The target is bacterial peptide deformylase.

Target sequence: MAILAISKLGNPILRQKAVPLTPAEIKKASFQQLIDDMFETMYDEPGIGLAAPQVGRSQQLVVMDCPGEGGFPKTVLINPTIQFYGPEQVEGWEGCLSVDGLRGKVTRPSTVRVTGLDRNAKPFDFEASGLYAVCIQHELDHLIGKLFIDRMTDFSTLTQMDEFQKYWQKEPASVI

Starting nanobody sequence: EVQLVESGGGLVQAGGSLRLSCVASGITISDYIFAWYRQPPGNERDWVATIFPGSTHYADSVKGRFTVSRDNAKNTLYLQMNSLEPEDTATYYCWDKFFEIWGQGTLVTVSS

Backbone model:
């Protein structure tokens, strides 16, 4: 497995609409290798989610993993679509592997229903809540050229990591 | 203030074992994502392992030889290193994902 380079804020690929995949493309060994390389890259950073544009591939592919209490299972999302946003909102701190050294508070629906294809090109349709729902929305935004900074409504919370460590250490955790 | 303090480094012969500790303060290890990194002399920092509340993931170079564990009561992470090779010589750091805080590191030297 390979560690892939992360595209950083300012790279145009982060602002493009990613291309959907066909089942035939998904089943290719090279695409399955990309999925595995993205998981390894995500663990290496580390992160809990990673979208293909962040590794220089303008494709509709997301990998996610954060097992344990309050987390979510290992997940692959291909050609994903949010079909429903729940009515309740949650605010949390977000960061992004592509937006170095910055944190910000983002408010998002706390429940989503998402459809798409898994890594075997099989359809899925499930409801997610909590951190799972937040992470799905964060990662799917990458597929339409959006970053967490585009979802912020109170820019006074946009914070450099050194200042975040200094002034916000007592806030409950909410990871990318 | 969040602090991470590594200990347990030292000189060990190839094929030997060593256990590193990372004592956390100001952060609860059961609630956060942590990682072990190492920096070989004169080289860039390499990922070793990532510790989630419910799983661990290892770099290919250490799989089957290194094991991460945590003791929540002592707020301490451990890195058990077995079958050590000279290539494992490095300063080992623990790191927390949320605040991106590094420890000072502990030096491991594996002699041939």
């Amino acid at each position: 497995m390979a560690i892939l380079a992360i595209s950083k804020l300012g790279n145009p690929i982060l602002r493009q609409k990613a291309v959907p995949l066909t089942p035939a493309e998904i089943k290719k060994a090279s695409f399955q290798q990309l999925i595995d390389d993205m998981f390894e890259t995500m663990y290496d950073e580390p992160g809990i989610g990673l979208a293909a544009p962040q590794v220089g591939r303008s494709q509709q592919l997301v990998v996610m993993d954060c097992p344990g209490e309050g987390g979510f299972p290992k997940t692959v999302l291909i050609n994903p679509t949010i079909q429903f946003y729940g009515p309740e909102q949650v605010e949390g701190w977000e960061g992004c592997l592509s937006v170095d050294g910055l944190r910000g508070k983002v408010t998002r629906p706390s429940t989503v229903r998402v459809t798409g294809l898994d890594r075997n090109a099989k359809p899925f349709d499930f409801e997610a809540s909590g951190l799972y729902a937040v992470c799905i929305q964060h990662e799917l935004d990458h597929l339409i050229g959006k970053l967490f900074i585009d979802r912020m409504t109170d820019f006074s919370t946009l914070t450099q990591m050194d200042e975040f460590q200094k002034y916000w250490q007592k806030e409950p955790a909410s990871v990318i | 203030e969040v602090q991470l303090v590594e200990s347990g480094g030292g000189l060990v012969q190839a094929g030997g074992s060593l256990r590193l500790s990372c004592v956390a303060s100001g952060i609860t290890i059961s609630d956060y994502i942590f990682a072990w990194y190492r920096q070989p002399p004169g080289n860039e920092r390499d990922w070793v392992a990532t510790i989630f509340p419910g799983s661990t993931h290892y770099a290919d170079s250490v799989k089957g030889r290194f094991t991460v564990s945590r003791d929540n009561a002592k707020n301490t992470l451990y890195l058990q290193m077995n079958s050590l090779e000279p290539e494992d010589t490095a300063t080992y750091y623990c790191w927390d994902k949320f605040f991106e805080i590094w420890g000072q590191g502990t030096l491991v030297t594996v002699s041939s």

All structures and binding changes described here are computational predictions, not experimental observations.

The first mutant carries I33L, and its predicted hold on the target is neither tighter nor looser. In CDR1, leucine rests against target P46 just as isoleucine does, which suggests that either branched aliphatic side chain suits the proline ring. The starting nanobody remains the working design.

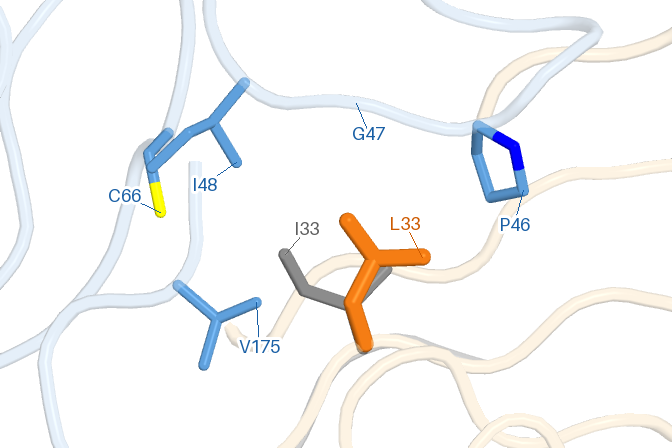
I33L beside target P46 and G47, with the old side chain gray, the new one orange and target residues blue. Dashes in these pictures mark polar contacts in a single prediction; the text follows the consensus of the predictions, so the two can differ.

With I33M and P53T installed, the nanobody is predicted to be a far inferior binder. Before the edits, I33 lies against target P46, and P53 in CDR2 only grazes target P67. The mutant has no reliable placement on the target, so its contacts are unknown. Losing proline's restraint on the loop may matter, but the edits cannot be separated, and both are dropped.

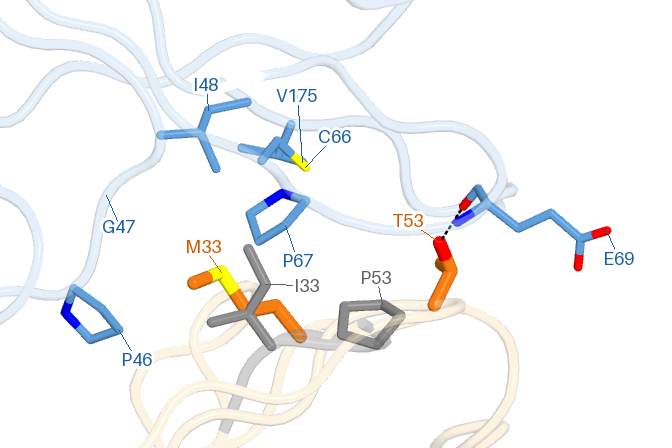
I33M and P53T near target P46, C66 and P67.

K97R with E100D leaves the nanobody a much weaker predicted binder. In the working design's CDR3, K97 hydrogen-bonds to the backbone of target P46, while E100 forms a salt bridge with target R103. Both charges are conserved, yet no dependable complex emerges, so side-chain shape or reach may matter at one or both sites. Neither edit is kept.

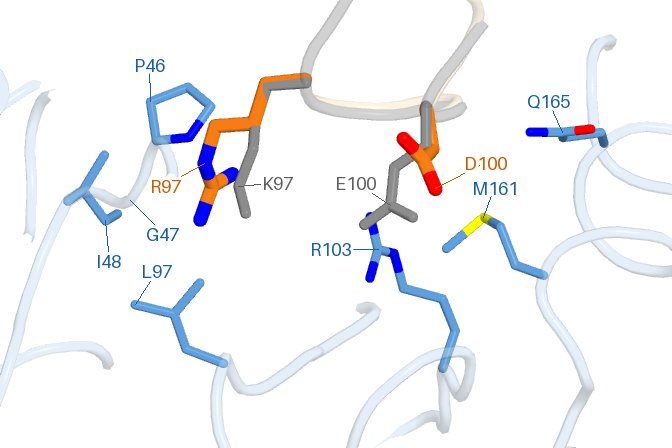
K97R and E100D near target P46, R103 and M161.

The next mutant combines F52Y and G54D in CDR2, and its computed hold is tighter. F52 contacts target Y43, C66 and P67, whereas Y52 stays against Y43 and adds a hydrogen bond to the backbone of target G47, plausibly through its hydroxyl. At binder position 54, a backbone hydrogen bond to target P67 gives way to packing against P67 and G68. Either edit could account for the gain, and both enter the working design.

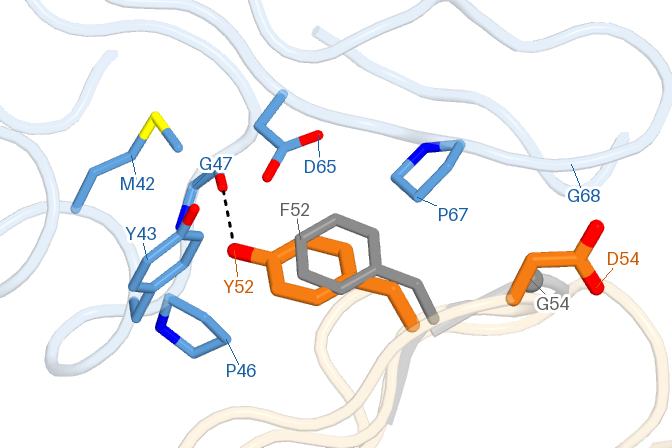
F52Y and G54D near target Y43, G47, P67 and G68.

With H57R in place, the binder is expected to be far inferior. H57 in CDR2 sits against target Y43, and the mutant cannot be positioned with confidence. A compact ring may fit that tyrosine better than a long, charged side chain does. H57 stays.

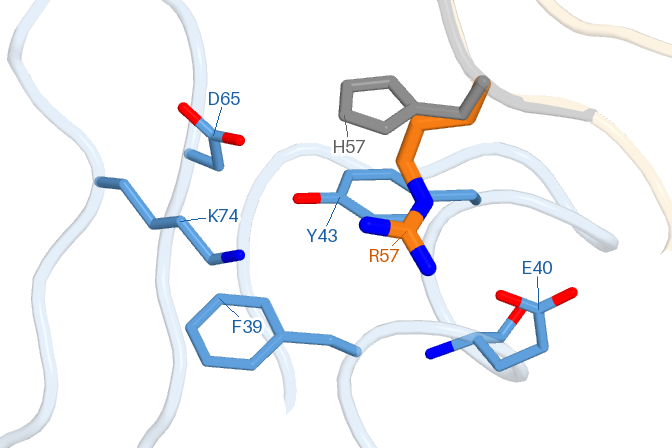
H57R near target E40, Y43 and D65.

D54N leaves predicted binding much weaker and is discarded. Binder D54 lies against target P67 and G68, but the similarly sized asparagine yields no credible bound arrangement. The negative charge may matter, although the contacts do not explain why, and the starting design manages with uncharged glycine.

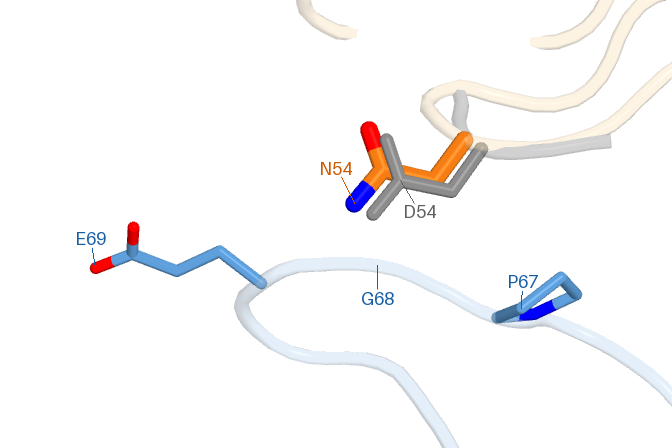
D54N beside target P67, G68 and E69.

For Y52K, the modelled hold on the target is far looser. Binder Y52 supplies both a ring against target Y43 and a hydrogen bond to the target's G47 backbone. The mutant's placement is uncertain, but a flexible, charged lysine probably cannot reproduce that aromatic packing. Y52 is retained.

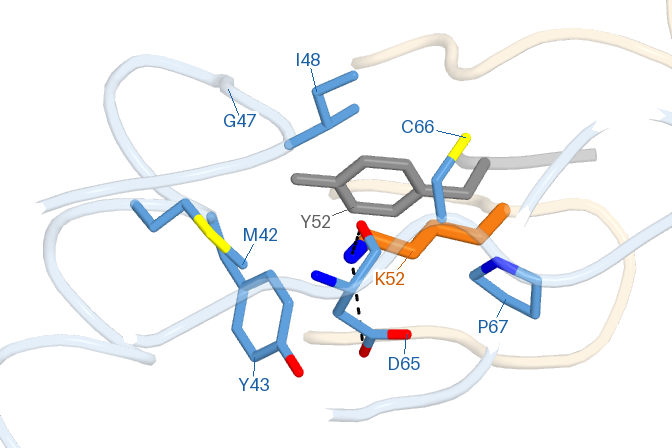
Y52K among target Y43, G47 and C66.

With Y32N installed in CDR1, the nanobody is predicted to be a superior binder. Y32 touches target A173, whereas N32 makes no persistent contact with the target. No new interaction at this position explains the gain, though the smaller residue might let nearby loops settle more comfortably. Y32N joins F52Y and G54D in the working design.

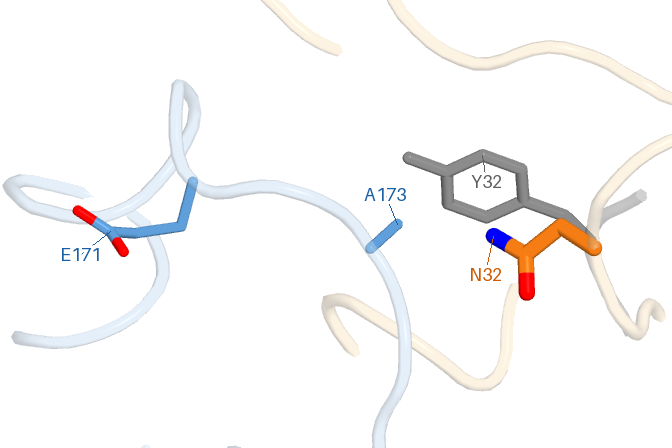
Y32N near target E171 and A173.

Y52F with H57P makes for a much weaker predicted binder, with no trustworthy complex. In the working design, Y52 contacts target Y43 and C66 and bonds to the G47 backbone, while binder H57 also meets Y43. Phenylalanine lacks the hydroxyl but is tolerated in the starting design, so backbone distortion by proline is the likelier cause, though unproven. Both edits are set aside.

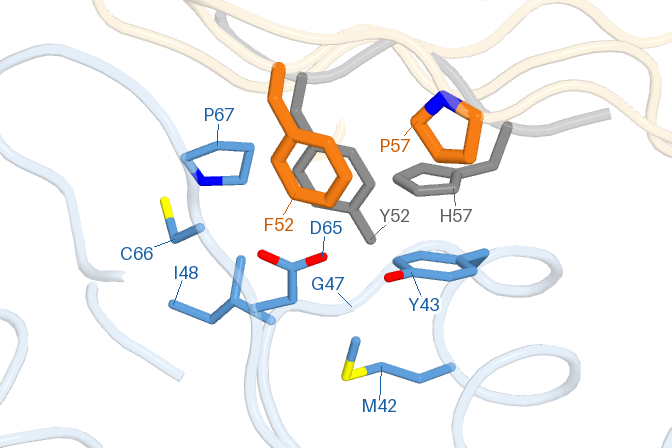
Y52F and H57P near target Y43, G47 and C66.

H57R is tried again, now alongside N32, and the predicted hold is far looser. Replacing the histidine that rests on target Y43 once more leaves the binding mode unresolved. The CDR1 edit apparently does nothing to accommodate arginine, and the working design is unchanged.

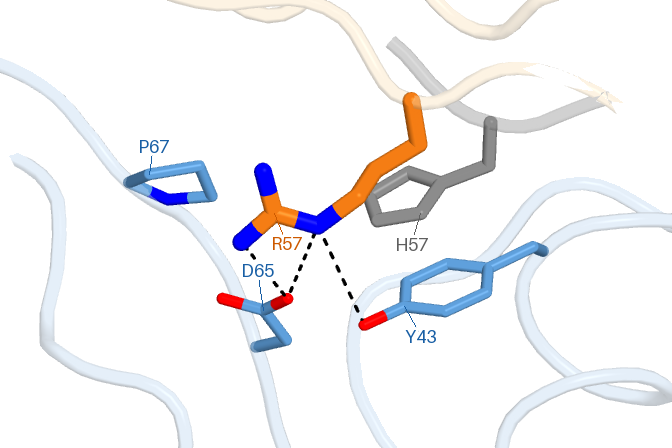
H57R near target Y43, D65 and P67.

With F99L and E100R in CDR3, the binder is computed to be far inferior. F99 lies along target F164, Q165 and Q169, and E100 pairs with target R103 while touching M161. The mutant's contacts cannot be assigned. Arginine would put a positive charge near target R103, a plausible source of repulsion, but leucine may also contribute. Neither edit is carried forward.

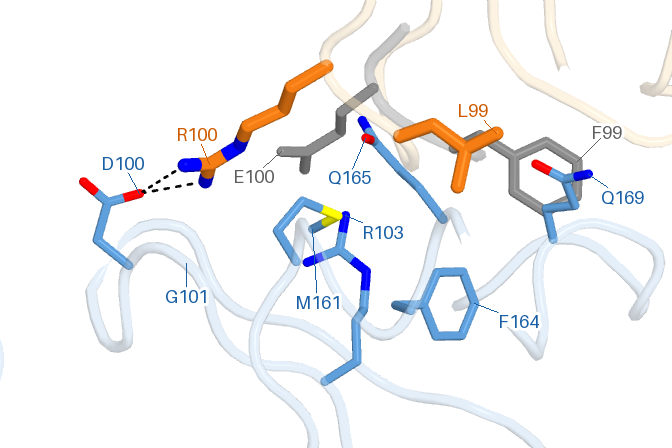
F99L and E100R near target R103, F164 and Q165.

A35M with H57L leaves expected binding much weaker, and the pair is dropped. A35 in CDR1 only brushes target P46, while binder H57 leans on target Y43. No convincing complex is found for the mutant. Methionine may crowd a small space, or leucine may be a poor substitute for the flat, polar histidine ring.

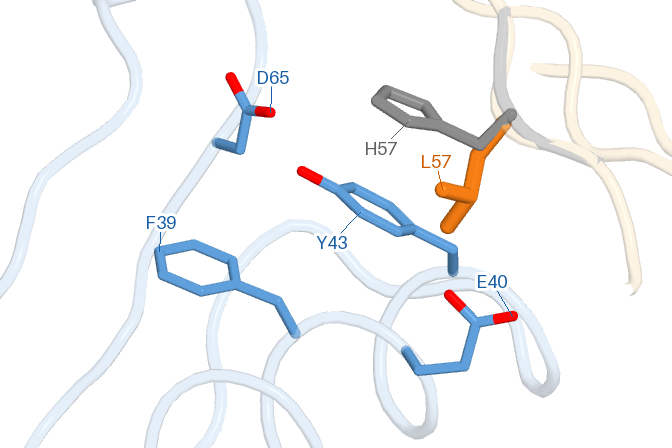
H57L near target F39, E40 and Y43.

Combining P53G and H57R in CDR2 gives a far looser predicted hold. The light contact of P53 with target P67 and the packing of H57 on target Y43 give way to an undetermined binding mode. Because H57R alone already causes a large predicted loss, this mutant reveals little about glycine. Neither edit is adopted.

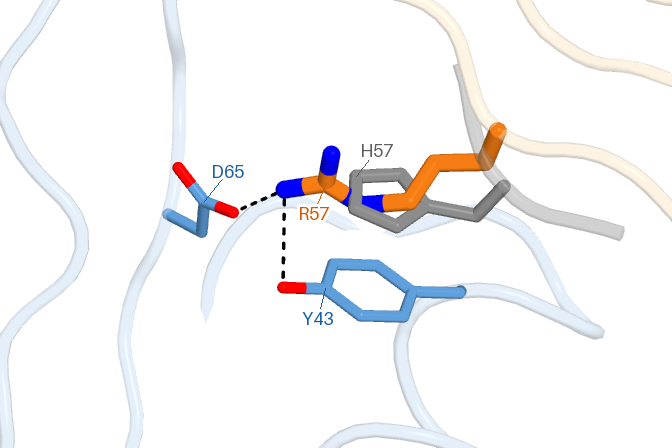
H57R beside target Y43 and D65.

With Y52G and S55Y installed, the nanobody is modelled as a far inferior binder. Glycine removes the side chain that meets target Y43, G47 and C66, and tyrosine adds bulk where binder S55 only skims target P67. The mutant cannot be placed reliably, suggesting that a ring elsewhere in CDR2 does not stand in for Y52. Both edits are discarded.

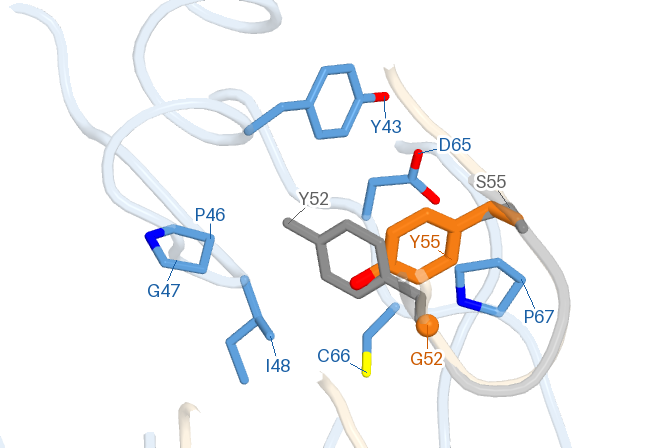
Y52G and S55Y near target Y43, G47, C66 and P67.

F98D with E100N leaves the nanobody a much weaker predicted binder. In CDR3, F98 nestles against target F164, A173 and S174, and E100 provides the salt bridge to target R103. The new contacts are unknown, but putting a charge against a largely nonpolar patch and removing an ion pair could each be costly. The working design keeps F98 and E100.

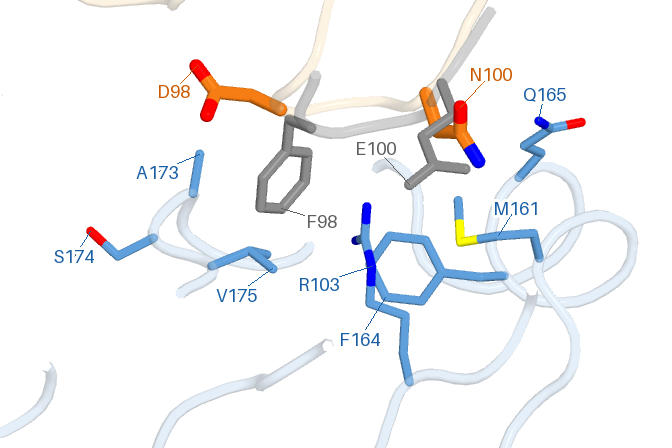
F98D and E100N near target R103, F164 and A173.

For F34M with F99M, the predicted hold is tighter. Binder position 34, in CDR1, has no lasting target contact before or after. M99 preserves the packing of F99 on target F164, Q165 and Q169, along with its backbone hydrogen bond to Q165. In the framework, V2 regains contact with target Q169, and D60 gains a hydrogen bond to the backbone of target M1. Flexible M99 may fit this surface better, or M34 may adjust the nanobody internally, but neither is tested alone. Both edits are kept.

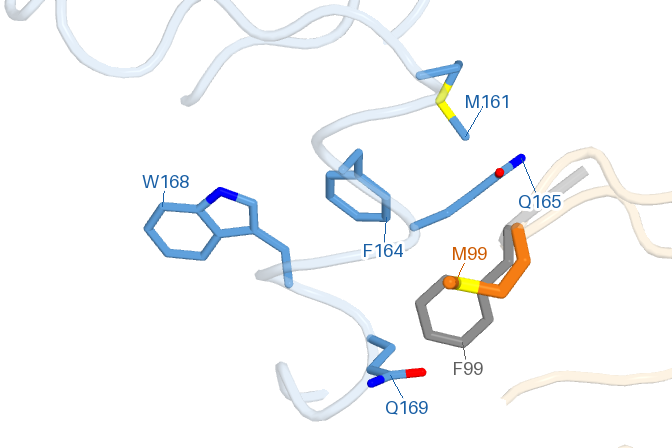
F99M beside target F164, Q165 and Q169.

The best design overall carries Y32N, F34M, F52Y, G54D and F99M. It is predicted to bind far better than the starting nanobody, and its interface is modelled with confidence.

Final sequence: EVQLVESGGGLVQAGGSLRLSCVASGITISDNIMAWYRQPPGNERDWVATIYPDSTHYADSVKGRFTVSRDNAKNTLYLQMNSLEPEDTATYYCWDKFMEIWGQGTLVTVSS

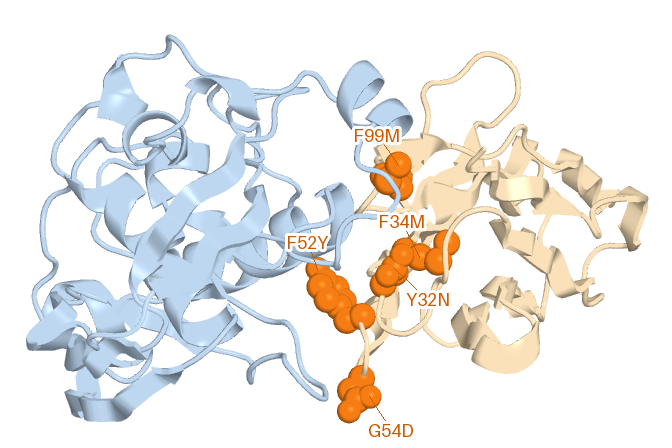
The final complex, with the target pale blue, the binder pale orange and side chains that differ from the start as orange spheres.

The predictions favor a binder that covers target Y43 and P46 and hydrogen-bonds to the surrounding backbone. Binder W47, Y52 and H57 set rings against Y43, while I33 and W95 offer nonpolar surfaces to P46, with leucine equally acceptable at 33. Binder Y37, T50, Y52 and K97 supply the hydrogen bonds, although Y37, W47, T50 and W95 are never varied. Beside target P67 and G68, aspartate is preferred to asparagine at binder position 54.

In CDR3, the favored arrangement keeps K97, places hydrophobic F98 and M99 against target F164, and pairs E100 with target R103. In CDR1, position 32 does better with small, polar asparagine than with tyrosine. The clearest edits to avoid are Y52K, D54N and H57R, each of which sharply weakens predicted binding alone. Paired edits also argue, less decisively, against making position 98 acidic and against shortening, neutralizing or reversing the charged side chain at binder position 100.